A phenylalanine on a loop, the only aromatic residue in the site, stood beside a patch of helical surface rich in leucine, isoleucine, serine and threonine. The target was an anti-sigma factor antagonist, and its partner an 89-residue helical minibinder. The structures and verdicts here all came from computed predictions, not from measurements.

Target sequence: MSFNTEERYNCVIIEFKGNVMGGPDAIELNTTLHELIDSGKKNVVVDLARVKFMNSSGLGMLIGGLTTMRNAGGDLRIANAADKIESLLIITKLITVFEHFRSLDEAVASFEKQ

Starting binder: NNGRSEEEVKALYLKYVRVMLEQLDKVEEKVLPDEEAAEEKLERYEEKRDRFIRREMRAVDDKIRKRLISEEELMRILRRIYEEFAREV

The predicted pose of the binder on its target:
């Protein structure tokens, strides 16, 4: 798995790419999130526009990331989930727990009303 | 309620989902060991996984929402998930 980060004034965008398999990828994401928190950046948008497949481990990473950011007083929000990923969020009832947006711009804007 | 706040119920719910997905992932590793598995095989696996999740969520969601299930009861359910899902896929 790979991801890029892009800093904005009010949040950090994490763009995931490709397929996500297995547990080692969660370690890299967790490290990145803690580094962001240590630098005072507590609001994250996960952009899923380039994710082709997300297995159970991939969704578990997002839950872990959400918990990490909320424990730090921030949040992790989702943008551009494909239909299959959105369906998985719905059947696990996580659609009510994550803030989800149809576009990256909407997700970034959601943090501006603080 | 059992003295749980709304935040505690959400935390319990997130813990359940996360552990359930970890158990499903272990089964997935046995069924789909090759990341480049044929698209049709992957789609069939995903259909079975989603069906299993829907059934488990129906069985547990109502109890979590109504605060009718203890963490201990929930962990007992989670211990069975690996074997139940492995039988279906």
């Amino acid at each position: 798995m790979s991801f890029n980060t892009e800093e904005r004034y009010n949040c950090v965008i994490i763009e995931f790419k490709g397929n996500v398999m297995g547990g080692p990828d969660a370690i890299e994401l967790n490290t990145t999130l803690h580094e962001l928190i240590d630098s005072g950046k507590k609001n994250v948008v996960v952009d899923l526009a380039r994710v082709k497949f997300m297995n159970s481990s991939g969704l578990g990473m997002l839950i872990g990331g959400l918990t990490t950011m909320r424990n730090a007083g921030g949040d992790l929000r989702i943008a551009n989930a494909a239909d299959k990923i959105e369906s998985l969020l719905i059947i696990t009832k996580l659609i009510t727990v994550f803030e989800h947006f149809r576009s990256l711009d909407e997700a970034v804007a959601s943090f501006e009303k603080q | 309620n059992n003295g749980r706040s709304e935040e505690e119920v959400k935390a319990l719910y997130l813990k359940y989902v996360r552990v359930m997905l970890e158990q499903l992932d272990k089964v997935e590793e046995k069924v789909l060991p090759d990341e480049e598995a044929a698209e049709e095989k992957l789609e069939r696996y995903e259909e079975k996984r989603d069906r299993f999740i829907r059934r488990e969520m129906r069985a547990v969601d109502d109890k979590i929402r109504k605060r009718l299930i203890s963490e201990e009861e929930l962990m007992r359910i989670l211990r069975r998930i690996y074997e139940e899902f492995a039988r279906e896929v």

In the starting model, binder helix 1 ran past target Asn55, Ser56, Leu59 and Ile63, while helix 2 covered target Phe53, Leu88 and Ile91. Both reached target Thr92 and Lys93. Each mutant was made from the best design so far, called the reference, and compared with it.

Y13R replaced a helix 1 tyrosine that hydrogen-bonded to the backbone of target Thr92 and lay against Lys93. The result for predicted binding was a gain over the starting design, and the mutant became the reference. Arg13 kept only the contact with target Lys93, while binder Leu14 and Asp61 lost touch with target Val97 and Lys93, respectively. Farther along, binder Glu28 gained hydrogen bonds to the side chain and backbone of target Ser56, so the benefit may have come from the helix settling differently.

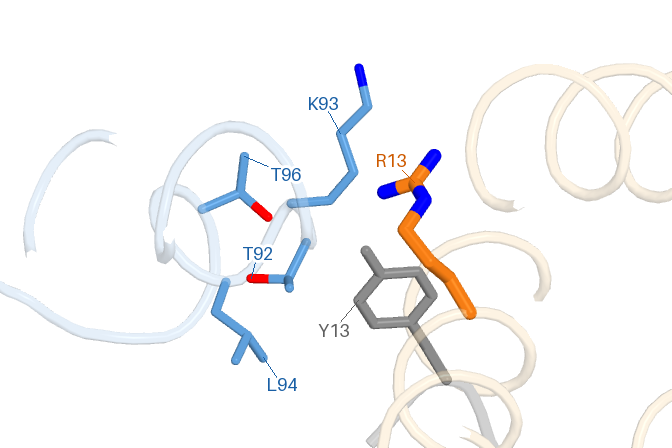
Y13R near target Thr92, Lys93 and Leu94, with the old side chain gray, the new one orange and target residues blue. These views use one predicted model apiece and draw its polar contacts as dashes; the discussion ignores those that don't recur across predictions.

D25S and E46A together removed two acids: Asp25 on helix 1 touched target Ser57, and Glu46 on helix 2 touched target Phe53 and formed a salt bridge with Lys84. In the modelled complex the pair was affinity-enhancing, and both mutations were carried forward. Ser25 and Ala46 kept the packing, although the salt bridge went. Smaller, neutral side chains may have been cheaper to shield from water, but neither mutation could be credited alone.

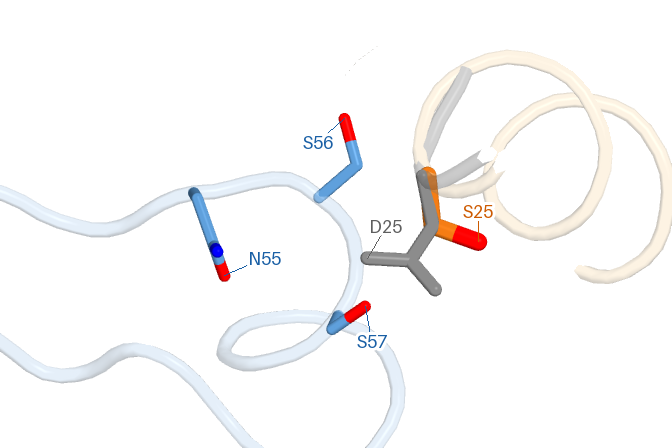
D25S beside target Asn55, Ser56 and Ser57.

R49L and R54D changed two helix 2 arginines. Arg49 hydrogen-bonded to the backbone of target Met54 and rested on Leu88, whereas Arg54 only grazed target Ser87 and Ile91. This binder was a weaker predicted hit than the reference. Leu49 touched target Asn55 instead, and Asp54 hardly reached Ile91. Losing the backbone bond probably outweighed the new contacts of binder Glu28 and Leu32, though the charge reversal at position 54 could have contributed.

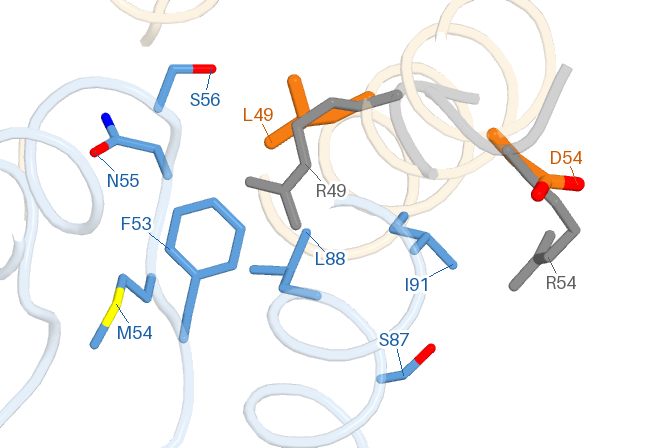
R49L and R54D with target Met54, Asn55, Ser87, Leu88 and Ile91.

R49H altered only the arginine that joined target Met54 and Leu88. Predicted affinity decreased sharply. His49 made no lasting contact with the target, which suggested that a short ring could not replace a long chain with hydrogen-bond donors at its tip.

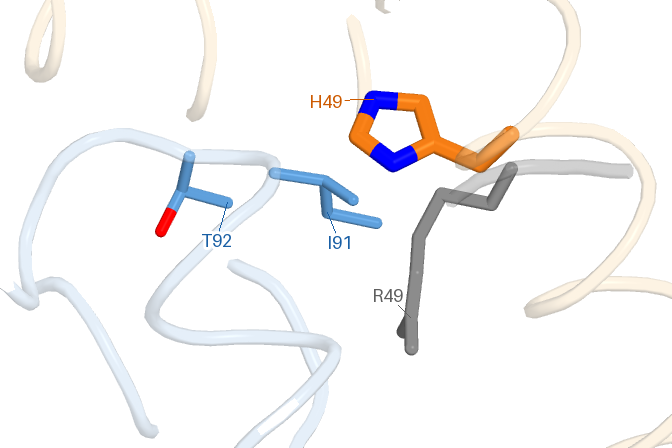
R49H near target Ile91 and Thr92, with the old binder laid onto the new pose.

D62E lengthened a helix 2 acid that had no regular partner on the target. The prediction classed it as affinity-neutral, and the reference stayed. Glu62 found no partner either, as might be expected of a conservative change outside the interface.

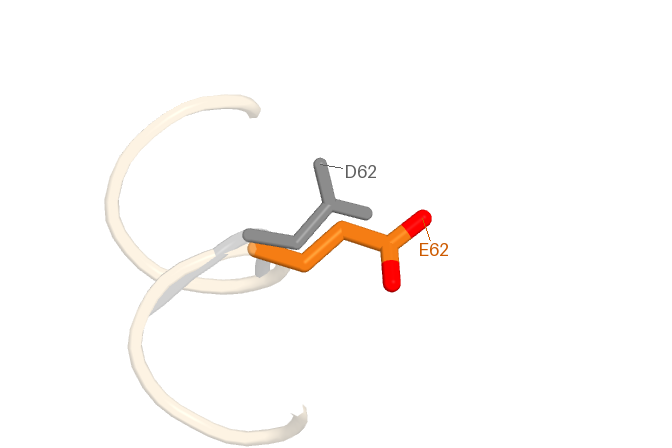
D62E, with no target residue near enough to be drawn.

L14F and E28N both lay on helix 1. Leu14 brushed target Ile63 and Leu94, while Glu28 lay against target Asn55 and hydrogen-bonded to Ser56. Computed binding showed a large loss relative to the reference. Phe14 packed against target Ile63, Leu94 and Val97, but Asn28 kept only the Asn55 contact. The shorter amide's failure to reach target Ser56 was a plausible cause, although the bulkier phenylalanine could not be cleared of blame.

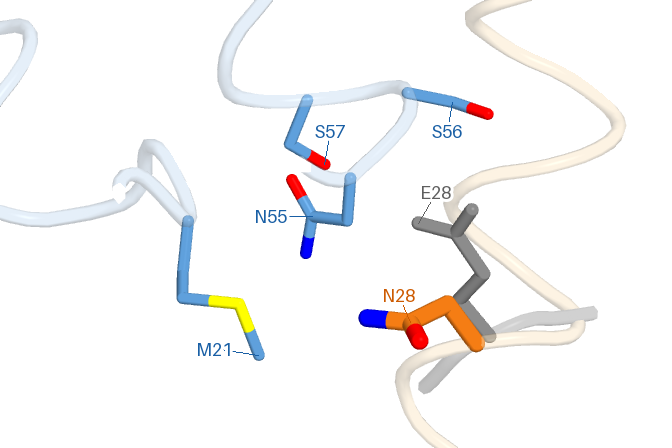
E28N with target Met21, Asn55, Ser56 and Ser57.

Y45D put an acid in place of a helix 2 tyrosine that leaned on target Phe53. In the modelled complex this was a strongly affinity-reducing change. Asp45 held no stable contact with the target. A small carboxylate offers little to an aromatic face, so the loss of ring-against-ring packing was the likely cost.

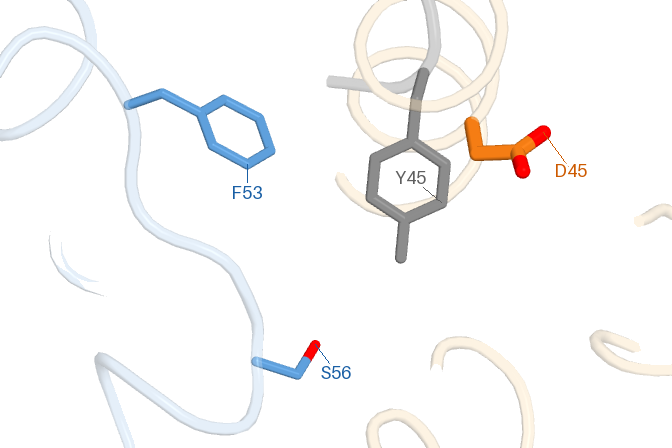
Y45D with target Phe53 and Ser56.

R49Y exchanged the arginine spanning target Met54 and Leu88 for a ring bearing a hydroxyl. The mutant was predicted to be a far weaker hit than the reference. Tyr49 touched target Phe53 and Asn55 and hydrogen-bonded to Ser56, but both original contacts vanished. Binder Leu42 also left target Phe53, and binder Asp50 and Ile53 left target Ile91. The new bonds apparently came at the price of unseating helix 2, a reason always to look beyond the mutated residue.

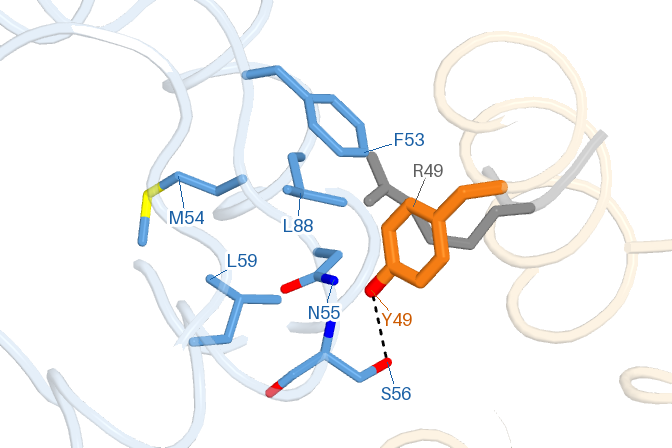
R49Y among target Phe53, Met54, Asn55, Ser56 and Leu88.

L42I moved the branch point of a helix 2 side chain resting on target Phe53. Predicted affinity was maintained, and the reference was unchanged. Ile42 met the same ring, suggesting that either aliphatic shape could cover it.

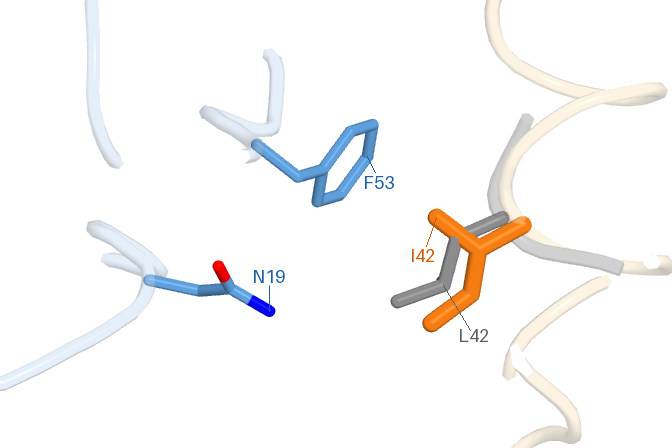
L42I beside target Asn19 and Phe53.

L21W enlarged a helix 1 leucine that sat against target Ser56 and Leu59. Its computed classification was strongly affinity-reducing. Trp21 retained those neighbors and added target Leu88, but binder Arg18 lost target Ile63 and binder Ser25 lost target Ser57. Since those binder residues lay one turn to either side, the indole probably propped the helix away from the surface.

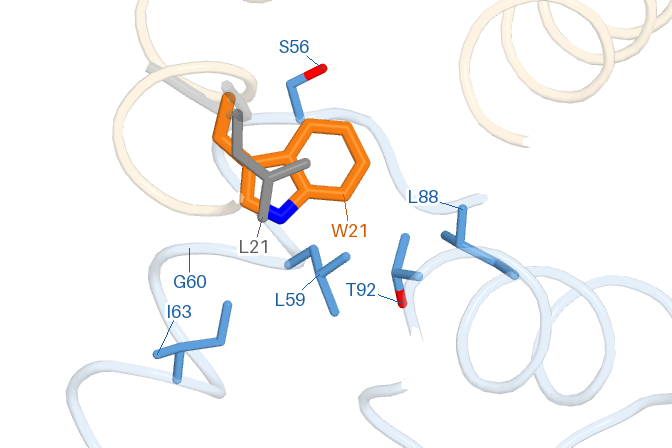
L21W among target Ser56, Leu59, Ile63 and Leu88.

E39Q removed the charge from a helix 2 glutamate that just skimmed target Lys52. Predicted binding was at parity with the reference. Gln39 made no persistent contact, implying that the original encounter had been worth little.

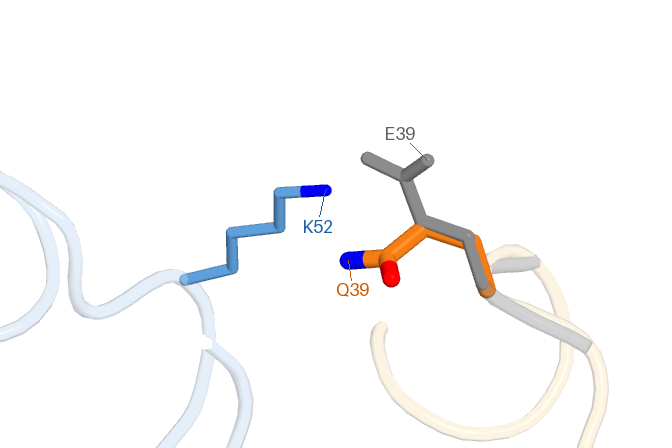
E39Q near target Lys52.

E39D shortened that same glutamate near target Lys52 while keeping its charge. This was affinity-neutral in the model, and Glu39 stayed. Asp39 did form a salt bridge with the lysine, but ion pairs at the rim of an interface compete with water, which may explain why it brought no benefit.

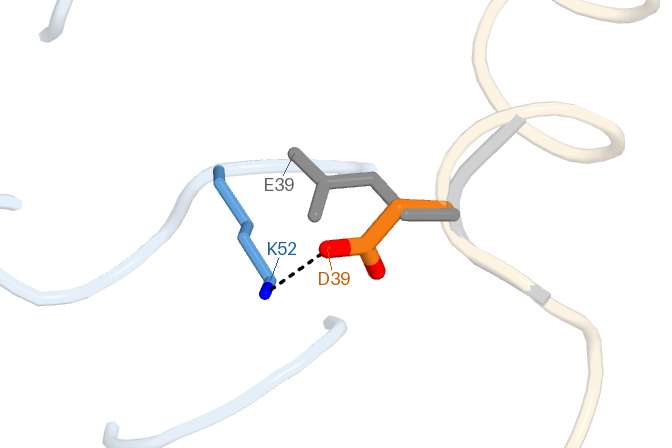
E39D near target Lys52.

D61S changed a helix 2 aspartate that had no consistent target contact in the reference. The resulting binder was a comparable predicted hit and was not kept. Ser61 made only glancing contact with target Lys93, presumably too little to matter.

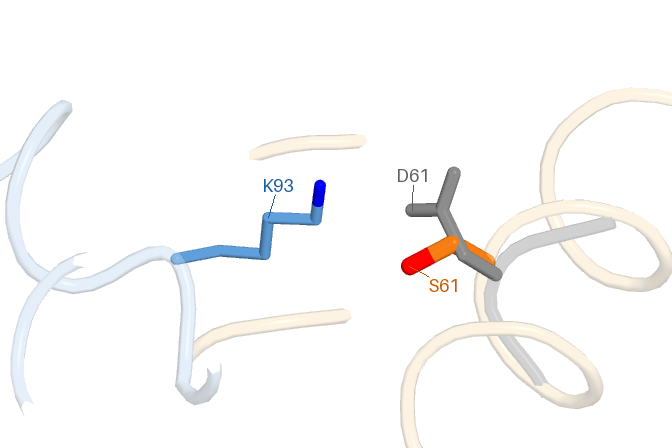
D61S near target Lys93.

E28P and R49F replaced the glutamate bonded to target Ser56 and the arginine bonded to target Met54. Expected affinity fell steeply. The binder could not be placed reliably on the target, so there were no new contacts to interpret. Neither new side chain could supply the old hydrogen bonds, and proline may also have distorted helix 1, but their shares of the loss were unknown.

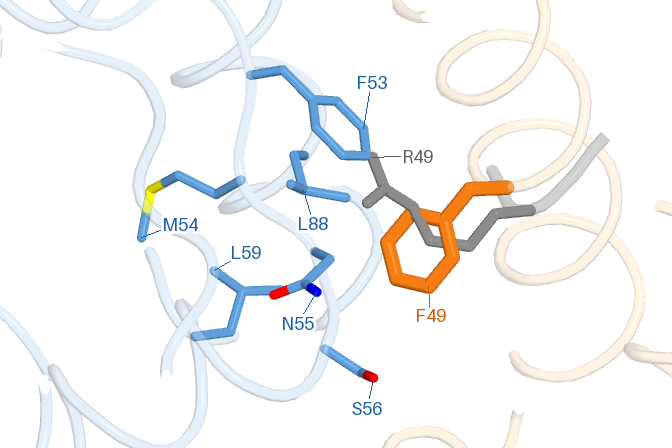
R49F with target Phe53, Met54, Asn55, Ser56 and Leu88.

S25A took the hydroxyl from the helix 1 serine touching target Ser57. The mutant was classed as neutral for predicted affinity, and Ser25 remained. Ala25 preserved the contact, so the hydroxyl appeared dispensable.

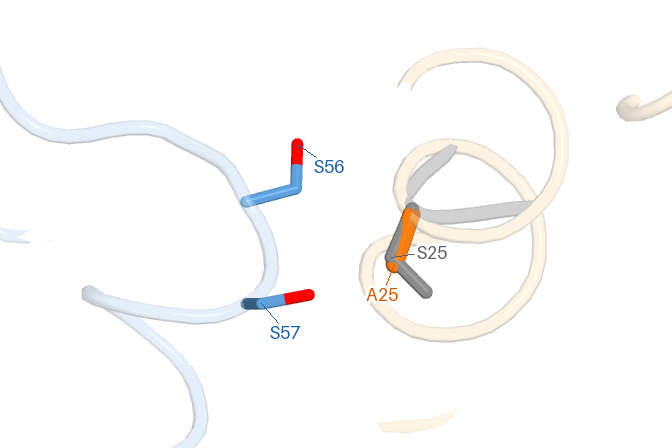
S25A beside target Ser56 and Ser57.

M57A trimmed a helix 2 methionine lying across target Thr92 and Lys93. The result was a loss of predicted binding relative to the reference. Ala57 only grazed target Ile91, and binder Arg13 and Ser25 lost their contacts. Binder Met20 and Asp61 picked up target Thr92 and Lys93, respectively, but seemingly could not make up for the long, flexible nonpolar chain.

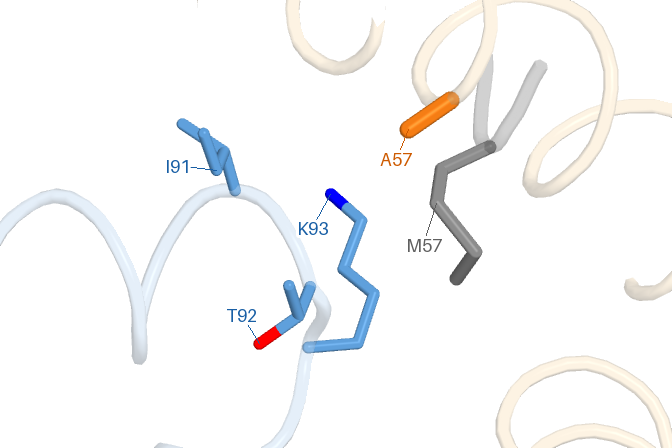
M57A with target Ile91, Thr92 and Lys93.

L78A shortened a helix 3 leucine that had no sustained contact with the target. For the modelled complex it was an affinity-enhancing change, and the mutant became the reference. Ala78 did not engage the target either, so the contacts did not explain the gain. An adjustment in the packing of the binder's own helices was one possibility.

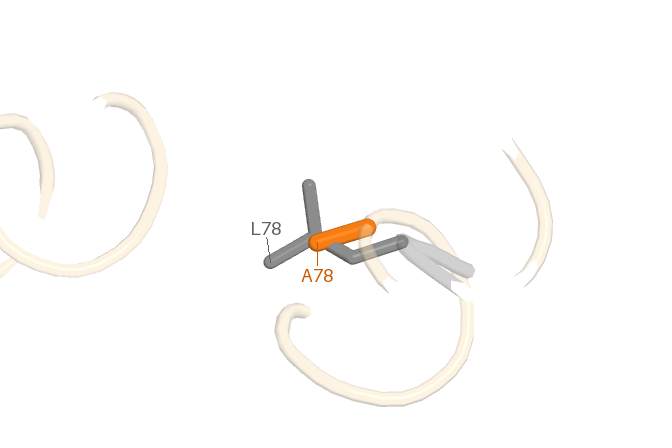
L78A, with no target residue near enough to be drawn.

R49N placed a short amide where arginine had reached the backbone of target Met54 and lain on Leu88. This binder was a much weaker predicted hit than the new reference. No trustworthy arrangement of the complex emerged. Asparagine can donate hydrogen bonds, but it probably lacked the reach, and perhaps the charge, that this position called for.

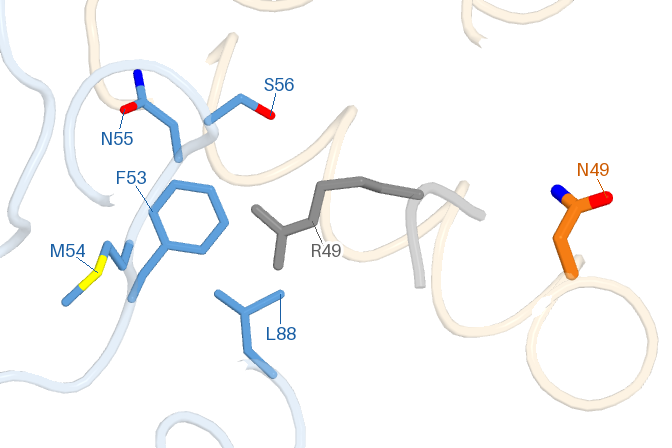
R49N near target Phe53, Met54 and Leu88, with the mutant laid onto the earlier design's pose.

L21R and E43N changed the leucine against target Ser56 and Leu59, and a helix 2 glutamate that formed a salt bridge with target Lys84. Predicted affinity decreased, and the reference stood. The binder took a different pose, in which Arg21 hydrogen-bonded to the backbone of target Met1, touched the target's Pro24 and Glu28, and paired with the target's Asp25. Binder Asn43 hydrogen-bonded to target Asn55. A charge in the leucine's snug seat may have disfavored the original pose, although the lost salt bridge could also have mattered.

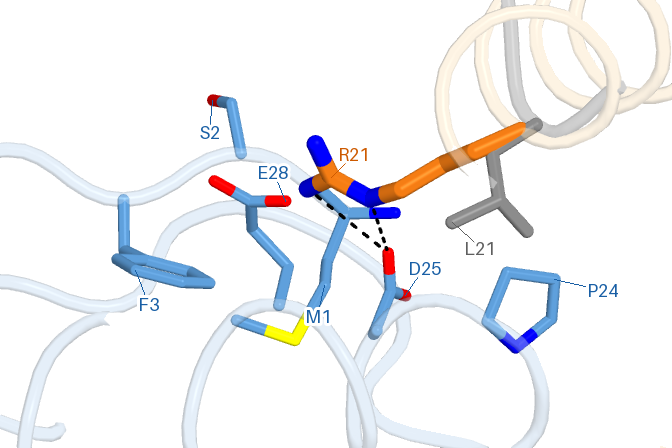
L21R near target Met1, Pro24, Asp25 and Glu28, with the old binder laid onto the new pose.

The best design overall carried Y13R, D25S, E46A and L78A. It ranked far above the start in predicted binding, and its interface was modelled with confidence.

Final binder: NNGRSEEEVKALRLKYVRVMLEQLSKVEEKVLPDEEAAEEKLERYAEKRDRFIRREMRAVDDKIRKRLISEEELMRIARRIYEEFAREV

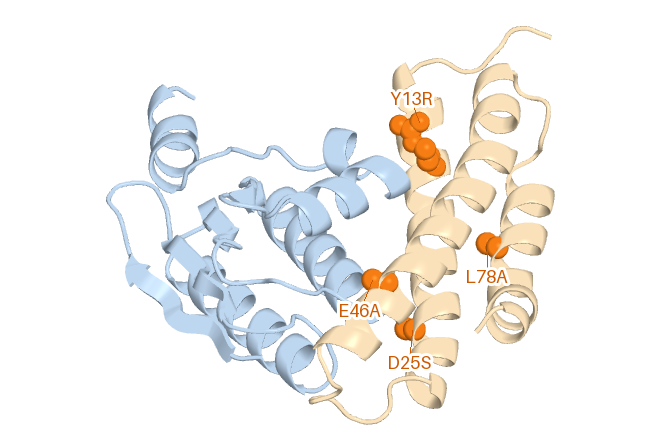
The final complex, with the target pale blue, the binder pale orange and the side chains changed by Y13R, D25S, E46A and L78A as orange spheres.

Taken together, the predictions favored a binder that reached the target's Met54 to Ser56 stretch with long polar side chains. Binder Arg49 was the clearest case, bonding to the backbone of target Met54 while covering Leu88. Histidine, tyrosine and asparagine each fared far worse there, and the double mutants carrying leucine or phenylalanine also lost ground. Binder Glu28 appeared to serve a similar role at target Ser56, though it was only ever changed alongside another residue.

Around those bonds, the models favored well-fitted packing: the binder's aromatic Tyr45 and a leucine or isoleucine at 42 against target Phe53, a leucine-sized residue at 21 against target Leu59, and methionine at 57 across target Thr92 and Lys93. They also preferred arginine to tyrosine at binder position 13, small neutral residues at 25 and 46 taken together, and, for unclear reasons, alanine at 78. Binder Val17, Arg18, Asp50 and Ile53 contributed contacts but were never varied, and the changes at peripheral positions 39, 61 and 62 made little difference. What the predictions counselled against was shortening the side chains at 45, 49 or 57, adding bulk or possibly charge at 21, and gaining contacts at one residue while its neighbors lost theirs.